Substitutions in a minibinder against a periplasmic heavy metal sensor

The target was a periplasmic heavy metal sensor from Acetobacteraceae.

Target sequence: MIRADGSPVLLKGLLGASLALNLVLGGVLWWRSGPDLPPVSRMQAHLERILPEPDRSVFQRSMEKGRPGYEAARAAVRESHAAVRAALTREPFDPAALRAAMAASRERWGEFGRLFEDSLATGLTAVSPEGRRLIAEDMARDSRRHRGERD

Starting binder sequence: DEDEDEEEELEAIEDEIMYQMMMYMYRGGDPDDFMEEMEELIEEYPEDVAAEARLFAMSAYGYMLERAQ

A model of the two together, with the target as the first chain:
Amino acid sequence: MIRADGSPVLLKGLLGASLALNLVLGGVLWWRSGPDLPPVSRMQAHLERILPEPDRSVFQRSMEKGRPGYEAARAAVRESHAAVRAALTREPFDPAALRAAMAASRERWGEFGRLFEDSLATGLTAVSPEGRRLIAEDMARDSRRHRGERD
Amino acid sequence: DEDEDEEEELEAIEDEIMYQMMMYMYRGGDPDDFMEEMEELIEEYPEDVAAEARLFAMSAYGYMLERAQ
Repeated sequence: MIRADGSPVLLKGLLGASLALNLVLGGVLWWRSGPDLPPVSRMQAHLERILPEPDRSVFQRSMEKGRPGYEAARAAVRESHAAVRAALTREPFDPAALRAAMAASRERWGEFGRLFEDSLATGLTAVSPEGRRLIAEDMARDSRRHRGERD
Repeated sequence: DEDEDEEEELEAIEDEIMYQMMMYMYRGGDPDDFMEEMEELIEEYPEDVAAEARLFAMSAYGYMLERAQ
């Protein structure tokens, strides 16, 4: 079945079975809305996995209050980027229009970031000291996402 | 042919870039490392999608640099 020839089949089988179980449990929830799960929802799910059970519900309720706002900001970022693409392909090319579109896009990114940070801060204010400590430990982890198994 | 397979693919990579930016900022990661990882991710996509995704990643990178000030 598996054709990943660069690794021992038995080790991949055992890791695959354990990983598959964890991925199935998390993946069912992750795929509940399909492959278009919004980025803030993915981040929220990550943080909820770290939080103790009582904190999870409090955090969920707090984050839900901000959802329309950061979802709108996500859409605005995407729309501003489409405007940058349009400016790049405009005939005749207008460098000032491109710069204006890029500046607007930076502003939309800033608004998205601020809304997310505000929502996160509000949610984390509501969780227990233990929950905040666990989040702080996660924040300190190395962000080298491609460093898991050496490939 | 008005299937928006490329639009769906572009939205997916843009969402991934946004998520990774959020993770990097959350963990205090280096914006240069973010951009390097995004370049690697983007190379897995067709040329036209990759070109647009690269511009999107550069915009996120610019925001990260401004905030790091």

All structures were modelled, and each gain, loss or preservation of binding was computed rather than measured.

The first variant was E14Q, in the binder's first helix, where E14 formed a salt bridge with target R78. It outperformed the starting design in silico and became the parent sequence. Q14 hydrogen-bonded to the same arginine. Binder E7 and E11 already paired with that residue, so a neutral partner may have eased the crowding of negative charge.

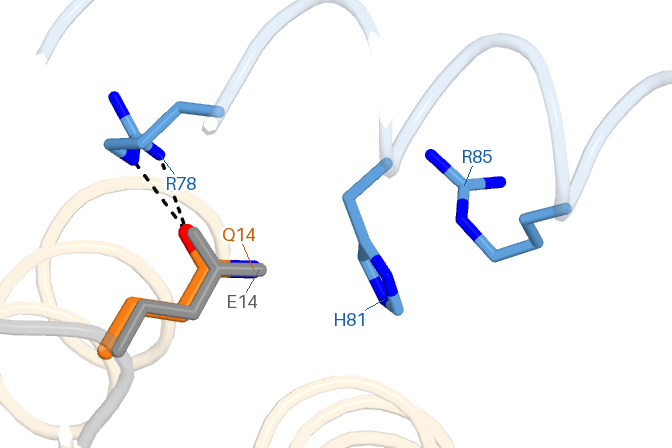
E14Q near target R78, H81 and R85, with the old side chain in gray, the new one in orange and target residues in blue. Only one of the repeated predictions is pictured each time, with dashes for its possible hydrogen bonds; the description keeps to bonds found in a majority of the models.

Y19F+R27L changed two residues in the same helix. Y19 lay against target P39, R42 and M43, while R27 formed a salt bridge with target D138 and contacted M139 and R141. The pair was expected to reduce affinity greatly. The binder docked differently, with F19 on target M43 and F116 and L27 on M139. Losing either the hydroxyl or the charge could have unsettled the original arrangement.

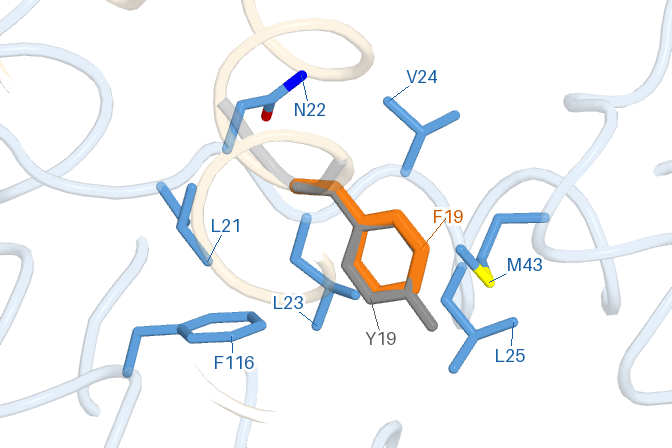
Y19F with target L21 to L25, M43 and F116, the old binder superimposed on the new pose.

Y63H altered a tyrosine in the binder's third helix that rested on target W109. Predicted binding was essentially unchanged, and the parent sequence stayed. H63 also met the tryptophan, suggesting that a smaller ring sufficed.

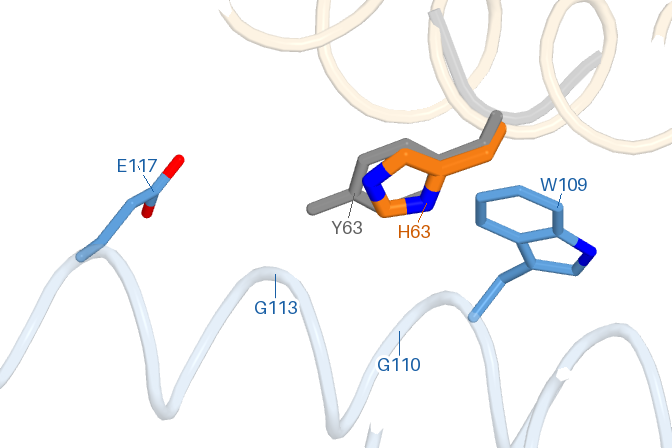
Y63H beside target W109, G110, G113 and E117.

In E11V+Y26F, the original E11 had salt bridges to target R74 and R78. Y26 sat among target M43, L47, I135 and M139 and hydrogen-bonded to D138. This variant underperformed in silico and was dropped. V11 only grazed the target at R78, and F26 kept the nonpolar contacts but had no hydroxyl for target D138. Either loss of polar pairing might explain the result.

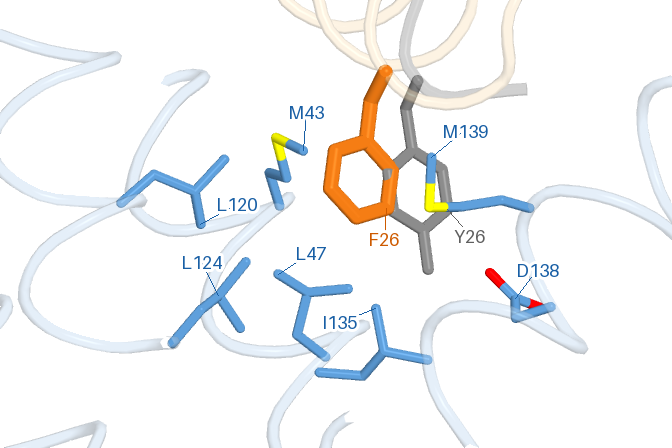
Y26F among target M43, L47, L120, L124, I135, D138 and M139.

D15W+F56W placed tryptophans in the first and third helices. D15 had touched target P39 and formed a salt bridge with R74, and F56 had contacted target V77, H81 and W109. Predicted affinity fell sharply. W15 lay against target P38, P39 and R74, and W56 hydrogen-bonded to target H81 but left V77. The binder moved, and its Q14 and R27 lost their bonds to target R78 and D138, respectively. One or both rings were probably too bulky.

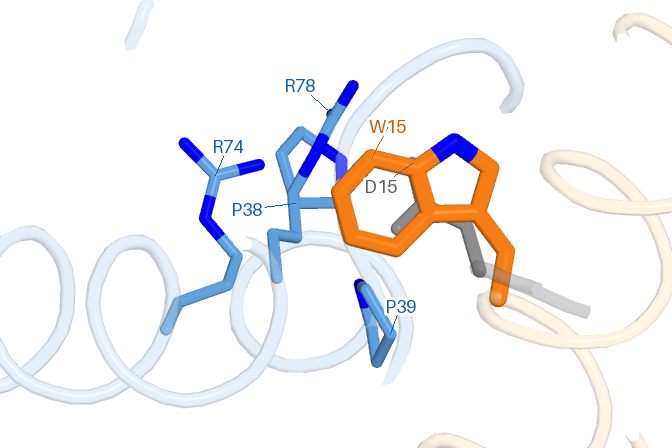
D15W with target P38, P39, R74 and R78.

E16Q+G29Y changed E16, which had a salt bridge to target R42, and G29, a loop residue that brushed target S143. The variant performed on a par with the parent sequence in silico and was not kept. Q16 hydrogen-bonded to target R42, while Y29 reached target H146 and bonded to the backbone of R141. A neutral polar partner apparently could serve the arginine, unless the new loop contacts masked a loss.

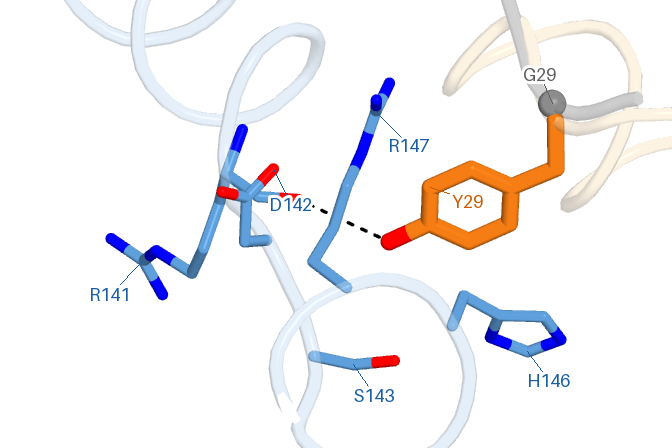
G29Y near target R141, D142, S143, H146 and R147.

E16I tested the partner of target R42 on its own. A large drop in affinity was predicted. I16 scarcely reached the arginine and, unlike glutamate or glutamine, could not hydrogen-bond to it. The position therefore seemed to need polarity more than a full charge.

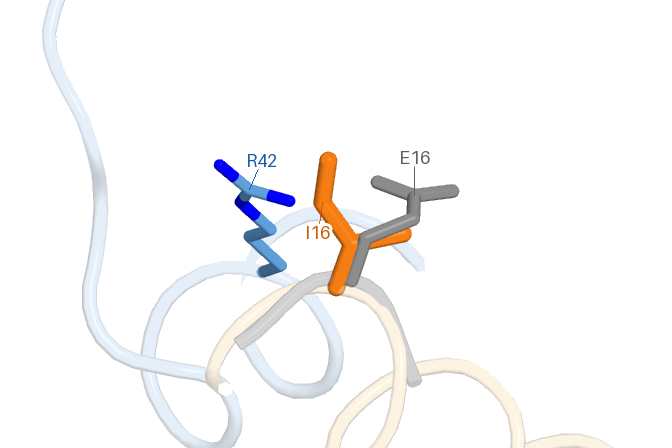
E16I beside target R42.

D15E added one methylene to the aspartate that met target P39 and R74. It underperformed by a wide margin in silico. E15 kept both contacts, including the salt bridge, but the binder was displaced: its M23 left target M43, and its R27 traded target M139 for D142. The extra length may have forced this movement, so matching the charge was apparently not enough.

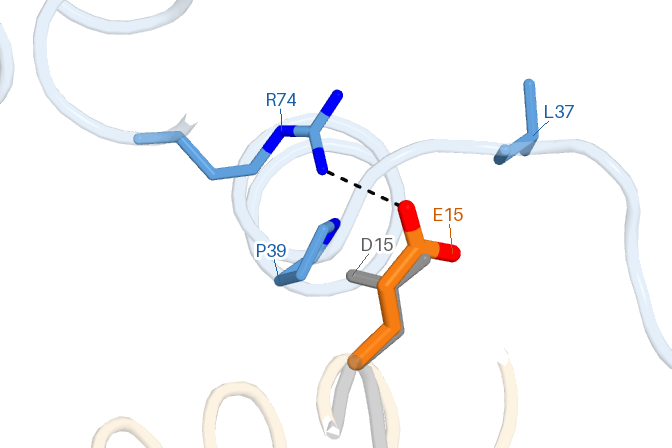
D15E with target L37, P39 and R74, the old binder superimposed on the new pose.

M21A shortened a first-helix methionine that leaned on target W109. The substitution was expected to reduce affinity and was discarded. A21 still touched the tryptophan, but a methyl group presumably covered less of its broad ring.

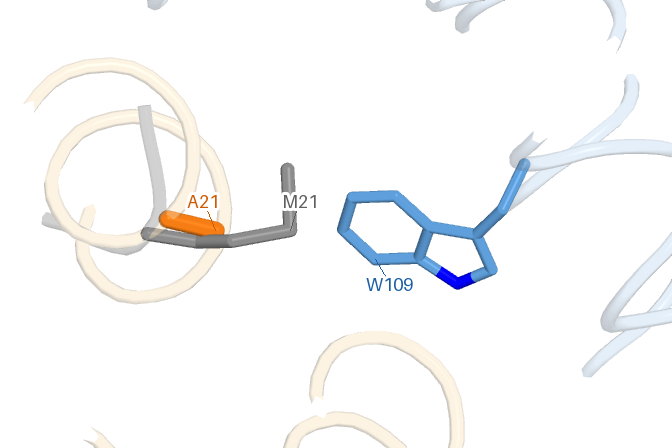
M21A against target W109.

E11Q+G29Q revisited the glutamate paired with target R74 and R78 and the loop glycine near target S143. Computed binding held about level, and neither substitution was retained. Q11 made only glancing contact with target R78, and Q29 had no lasting partner. Binder Q14 lost its hydrogen bond to that arginine, but binder D15 gained a salt bridge to it, perhaps compensating. The charge at position 11 thus looked dispensable, which cast more suspicion on Y26F in the earlier pair, though valine and glutamine need not behave alike.

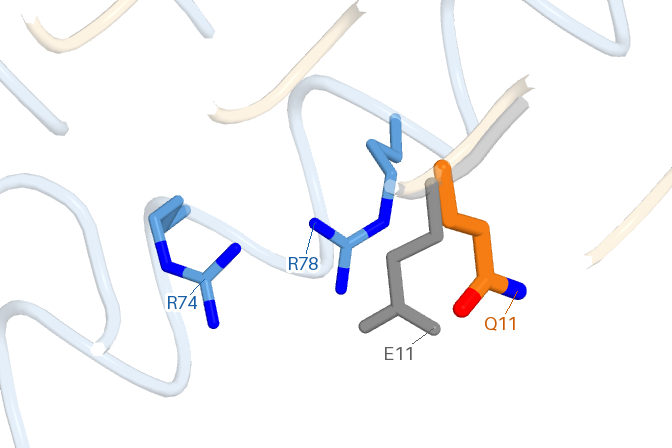
E11Q near target R74 and R78.

E40L changed a residue in the binder's second helix that had no persistent contact with the target. It made no appreciable difference in silico, and the parent sequence stood. L40 likewise stayed clear of the interface, which probably explained the indifference.

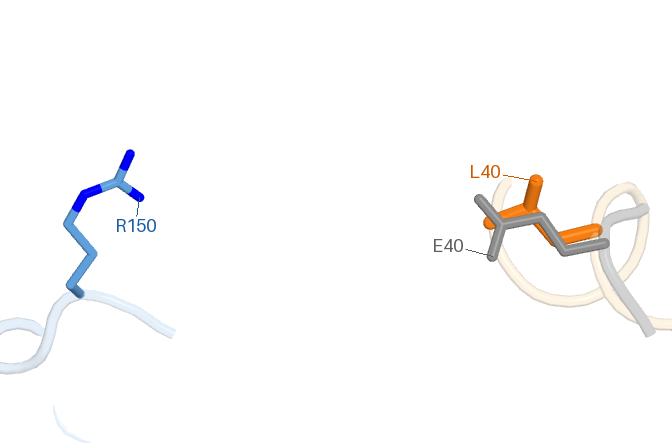
E40L with target R150.

M22G+R27M replaced M22, nestled among target P39, V40, M43, F112 and F116, together with R27, the salt-bridge partner of target D138. The variant was expected to reduce affinity severely. The binder took up another orientation, with G22 hardly reaching the two phenylalanines and M27 lying on target M43, L47 and L120. Glycine removes packing surface and tends to weaken helices, but the lost charge could also have mattered, since both variants lacking R27 docked differently.

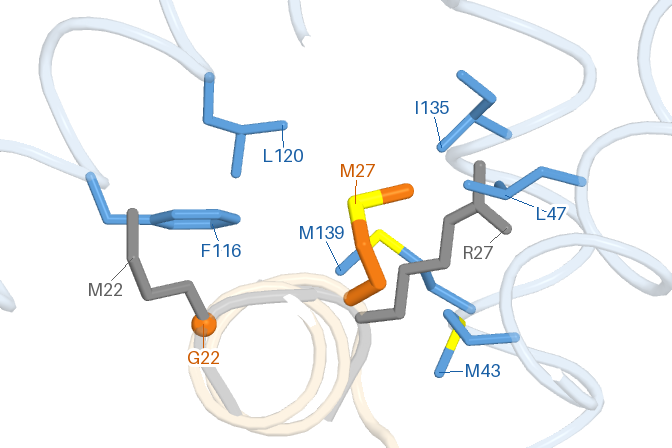
R27M and M22G with target M43, L47, F116, L120, I135 and M139, the old binder superimposed on the new pose.

M22L+F56Y changed the same methionine in its nonpolar pocket, along with the phenylalanine on target V77, H81 and W109. The pair outperformed the parent sequence in silico, and both substitutions were carried forward. The binder's placement adjusted, with L22 contacting target P39, V40, M43 and F116, and Y56 keeping the phenylalanine's partners. Leucine may have filled the pocket with less flexibility, or tyrosine may have suited the partly polar surface near the histidine. The contacts alone did not explain the gain.

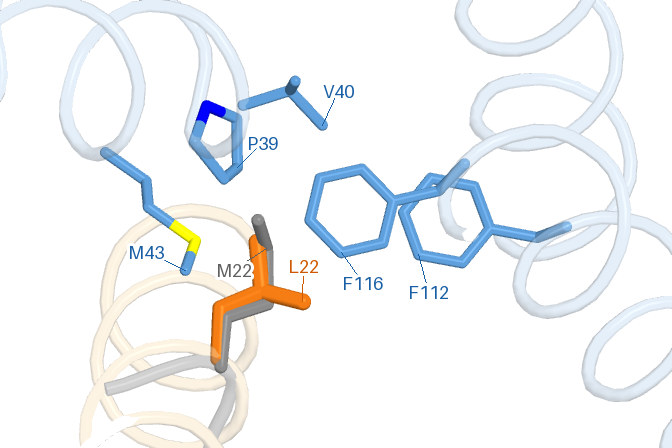
M22L among target P39, V40, M43, F112 and F116.

L10Y+S59T involved L10, in the first helix at the fringe of target R85, and S59, in the third helix against target W109. In silico, it underperformed the new parent sequence. Y10 remained peripheral, and although T59 hydrogen-bonded to the tryptophan, the binder moved and its M23 lost target M43. Threonine's branching may have fitted the helix poorly, but its effect could not be separated from that of Y10.

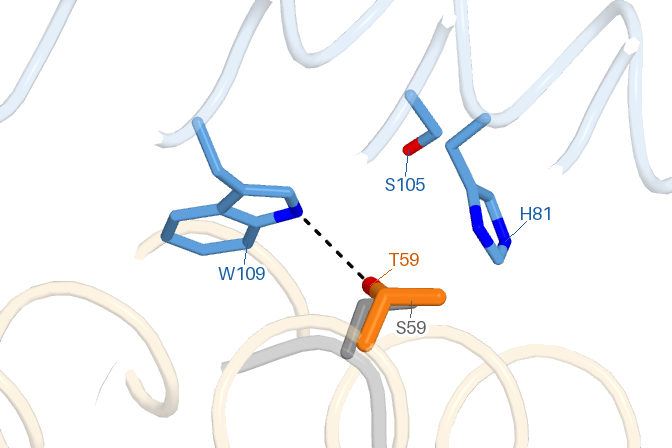
S59T near target H81, S105 and W109.

D15M+S59N again changed the aspartate at target P39 and R74 and the serine at target W109. Expected affinity dropped steeply. N59 still met the tryptophan, whereas M15 touched target D36 and P39 without any salt bridge. The binder was displaced, and its E11 and Q14 lost contacts with target R78. Every variant replacing D15 had now moved the binder and fared much worse, pointing to a need for a short acid there.

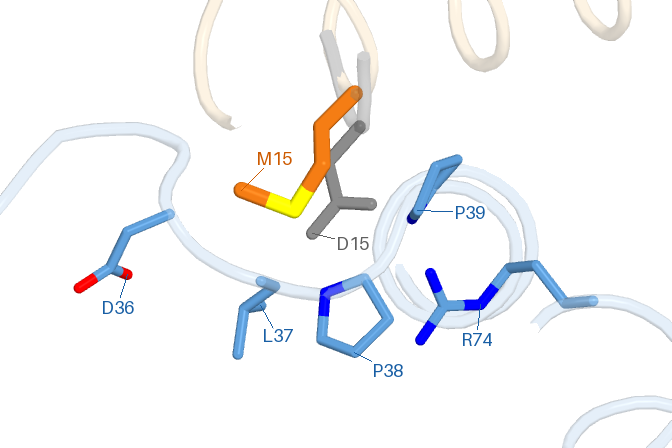
D15M with target D36, L37, P38, P39 and R74.

S59F+A68Q combined another replacement of the serine on target W109 with a change at A68, a third-helix residue away from the interface. This variant was expected to enhance affinity, and it became the parent sequence. With some repositioning of the binder, F59 spread across target H81, M102, S105, R106 and W109, while Q68 found no stable partner. The ring plausibly filled space that serine, threonine and asparagine could not, although a contribution from Q68 was not excluded.

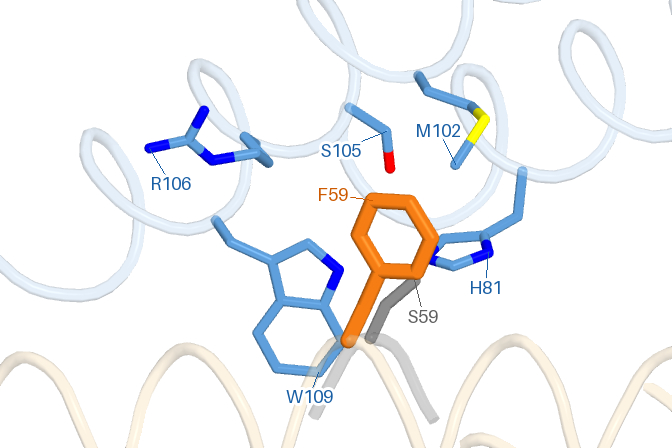
S59F among target H81, M102, S105, R106 and W109.

G29L changed the loop glycine, which by then had no regular contact with the target. Predicted affinity stayed much the same, so glycine was kept. L29 reached target H146, and binder R27 gained hydrogen bonds to target H46 and the backbone of D138 while leaving S143. As with tyrosine and glutamine, a side chain at this edge seemed to add little.

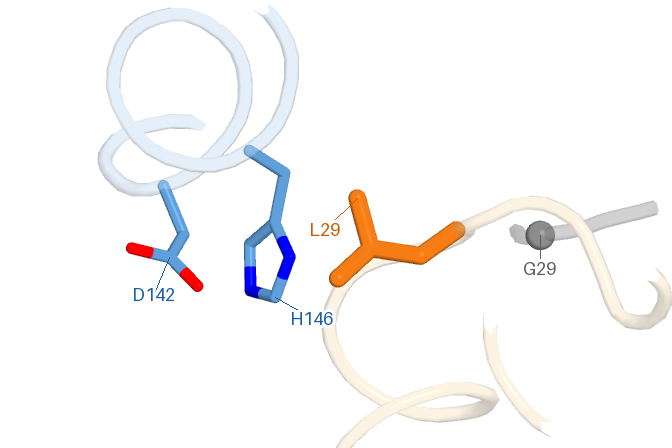
G29L beside target D142 and H146.

The best design carried E14Q+M22L+F56Y+S59F+A68Q. It far outperformed the starting design in silico, and its interface was predicted with confidence.

Final binder sequence: DEDEDEEEELEAIQDEIMYQMLMYMYRGGDPDDFMEEMEELIEEYPEDVAAEARLYAMFAYGYMLERQQ

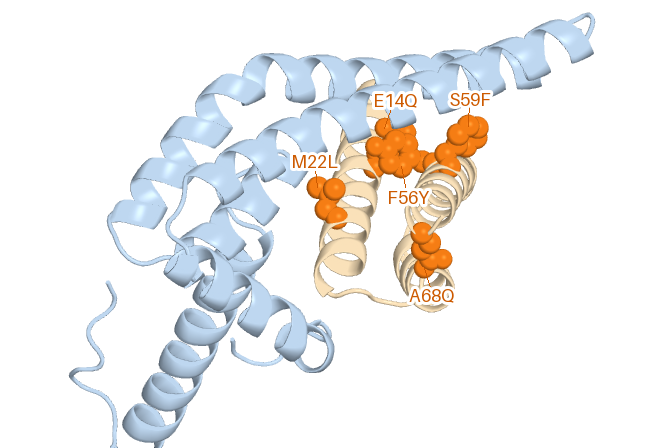
The final complex, with the target in pale blue, the binder in pale orange and side chains that differ from the start as orange spheres.

Overall, the predictions favored a binder that covered two largely nonpolar patches. At target P39, V40, M43 and F116, the best design placed leucine at binder position 22, with M18, Y19 and M23 nearby. Around target H81 and W109, it used methionine at binder position 21, tyrosine at 56 and phenylalanine at 59. The choices at 22, 56 and 59 were supported only by paired substitutions.

Around these patches, the predictions favored well-fitted polar groups: a short aspartate at binder position 15 for target R74, glutamine at 14 for target R78, and glutamate or glutamine at 16 for target R42. Paired variants also argued for keeping binder Y26, bonded to target D138, and binder R27, which finally paired with target D142. Binder positions 11, 29, 40 and 63 tolerated some change without predicted benefit. The changes to avoid were a longer side chain at 15, a nonpolar one at 16, a trimmed one at 21 and, less certainly, glycine at 22 or loss of the arginine at 27.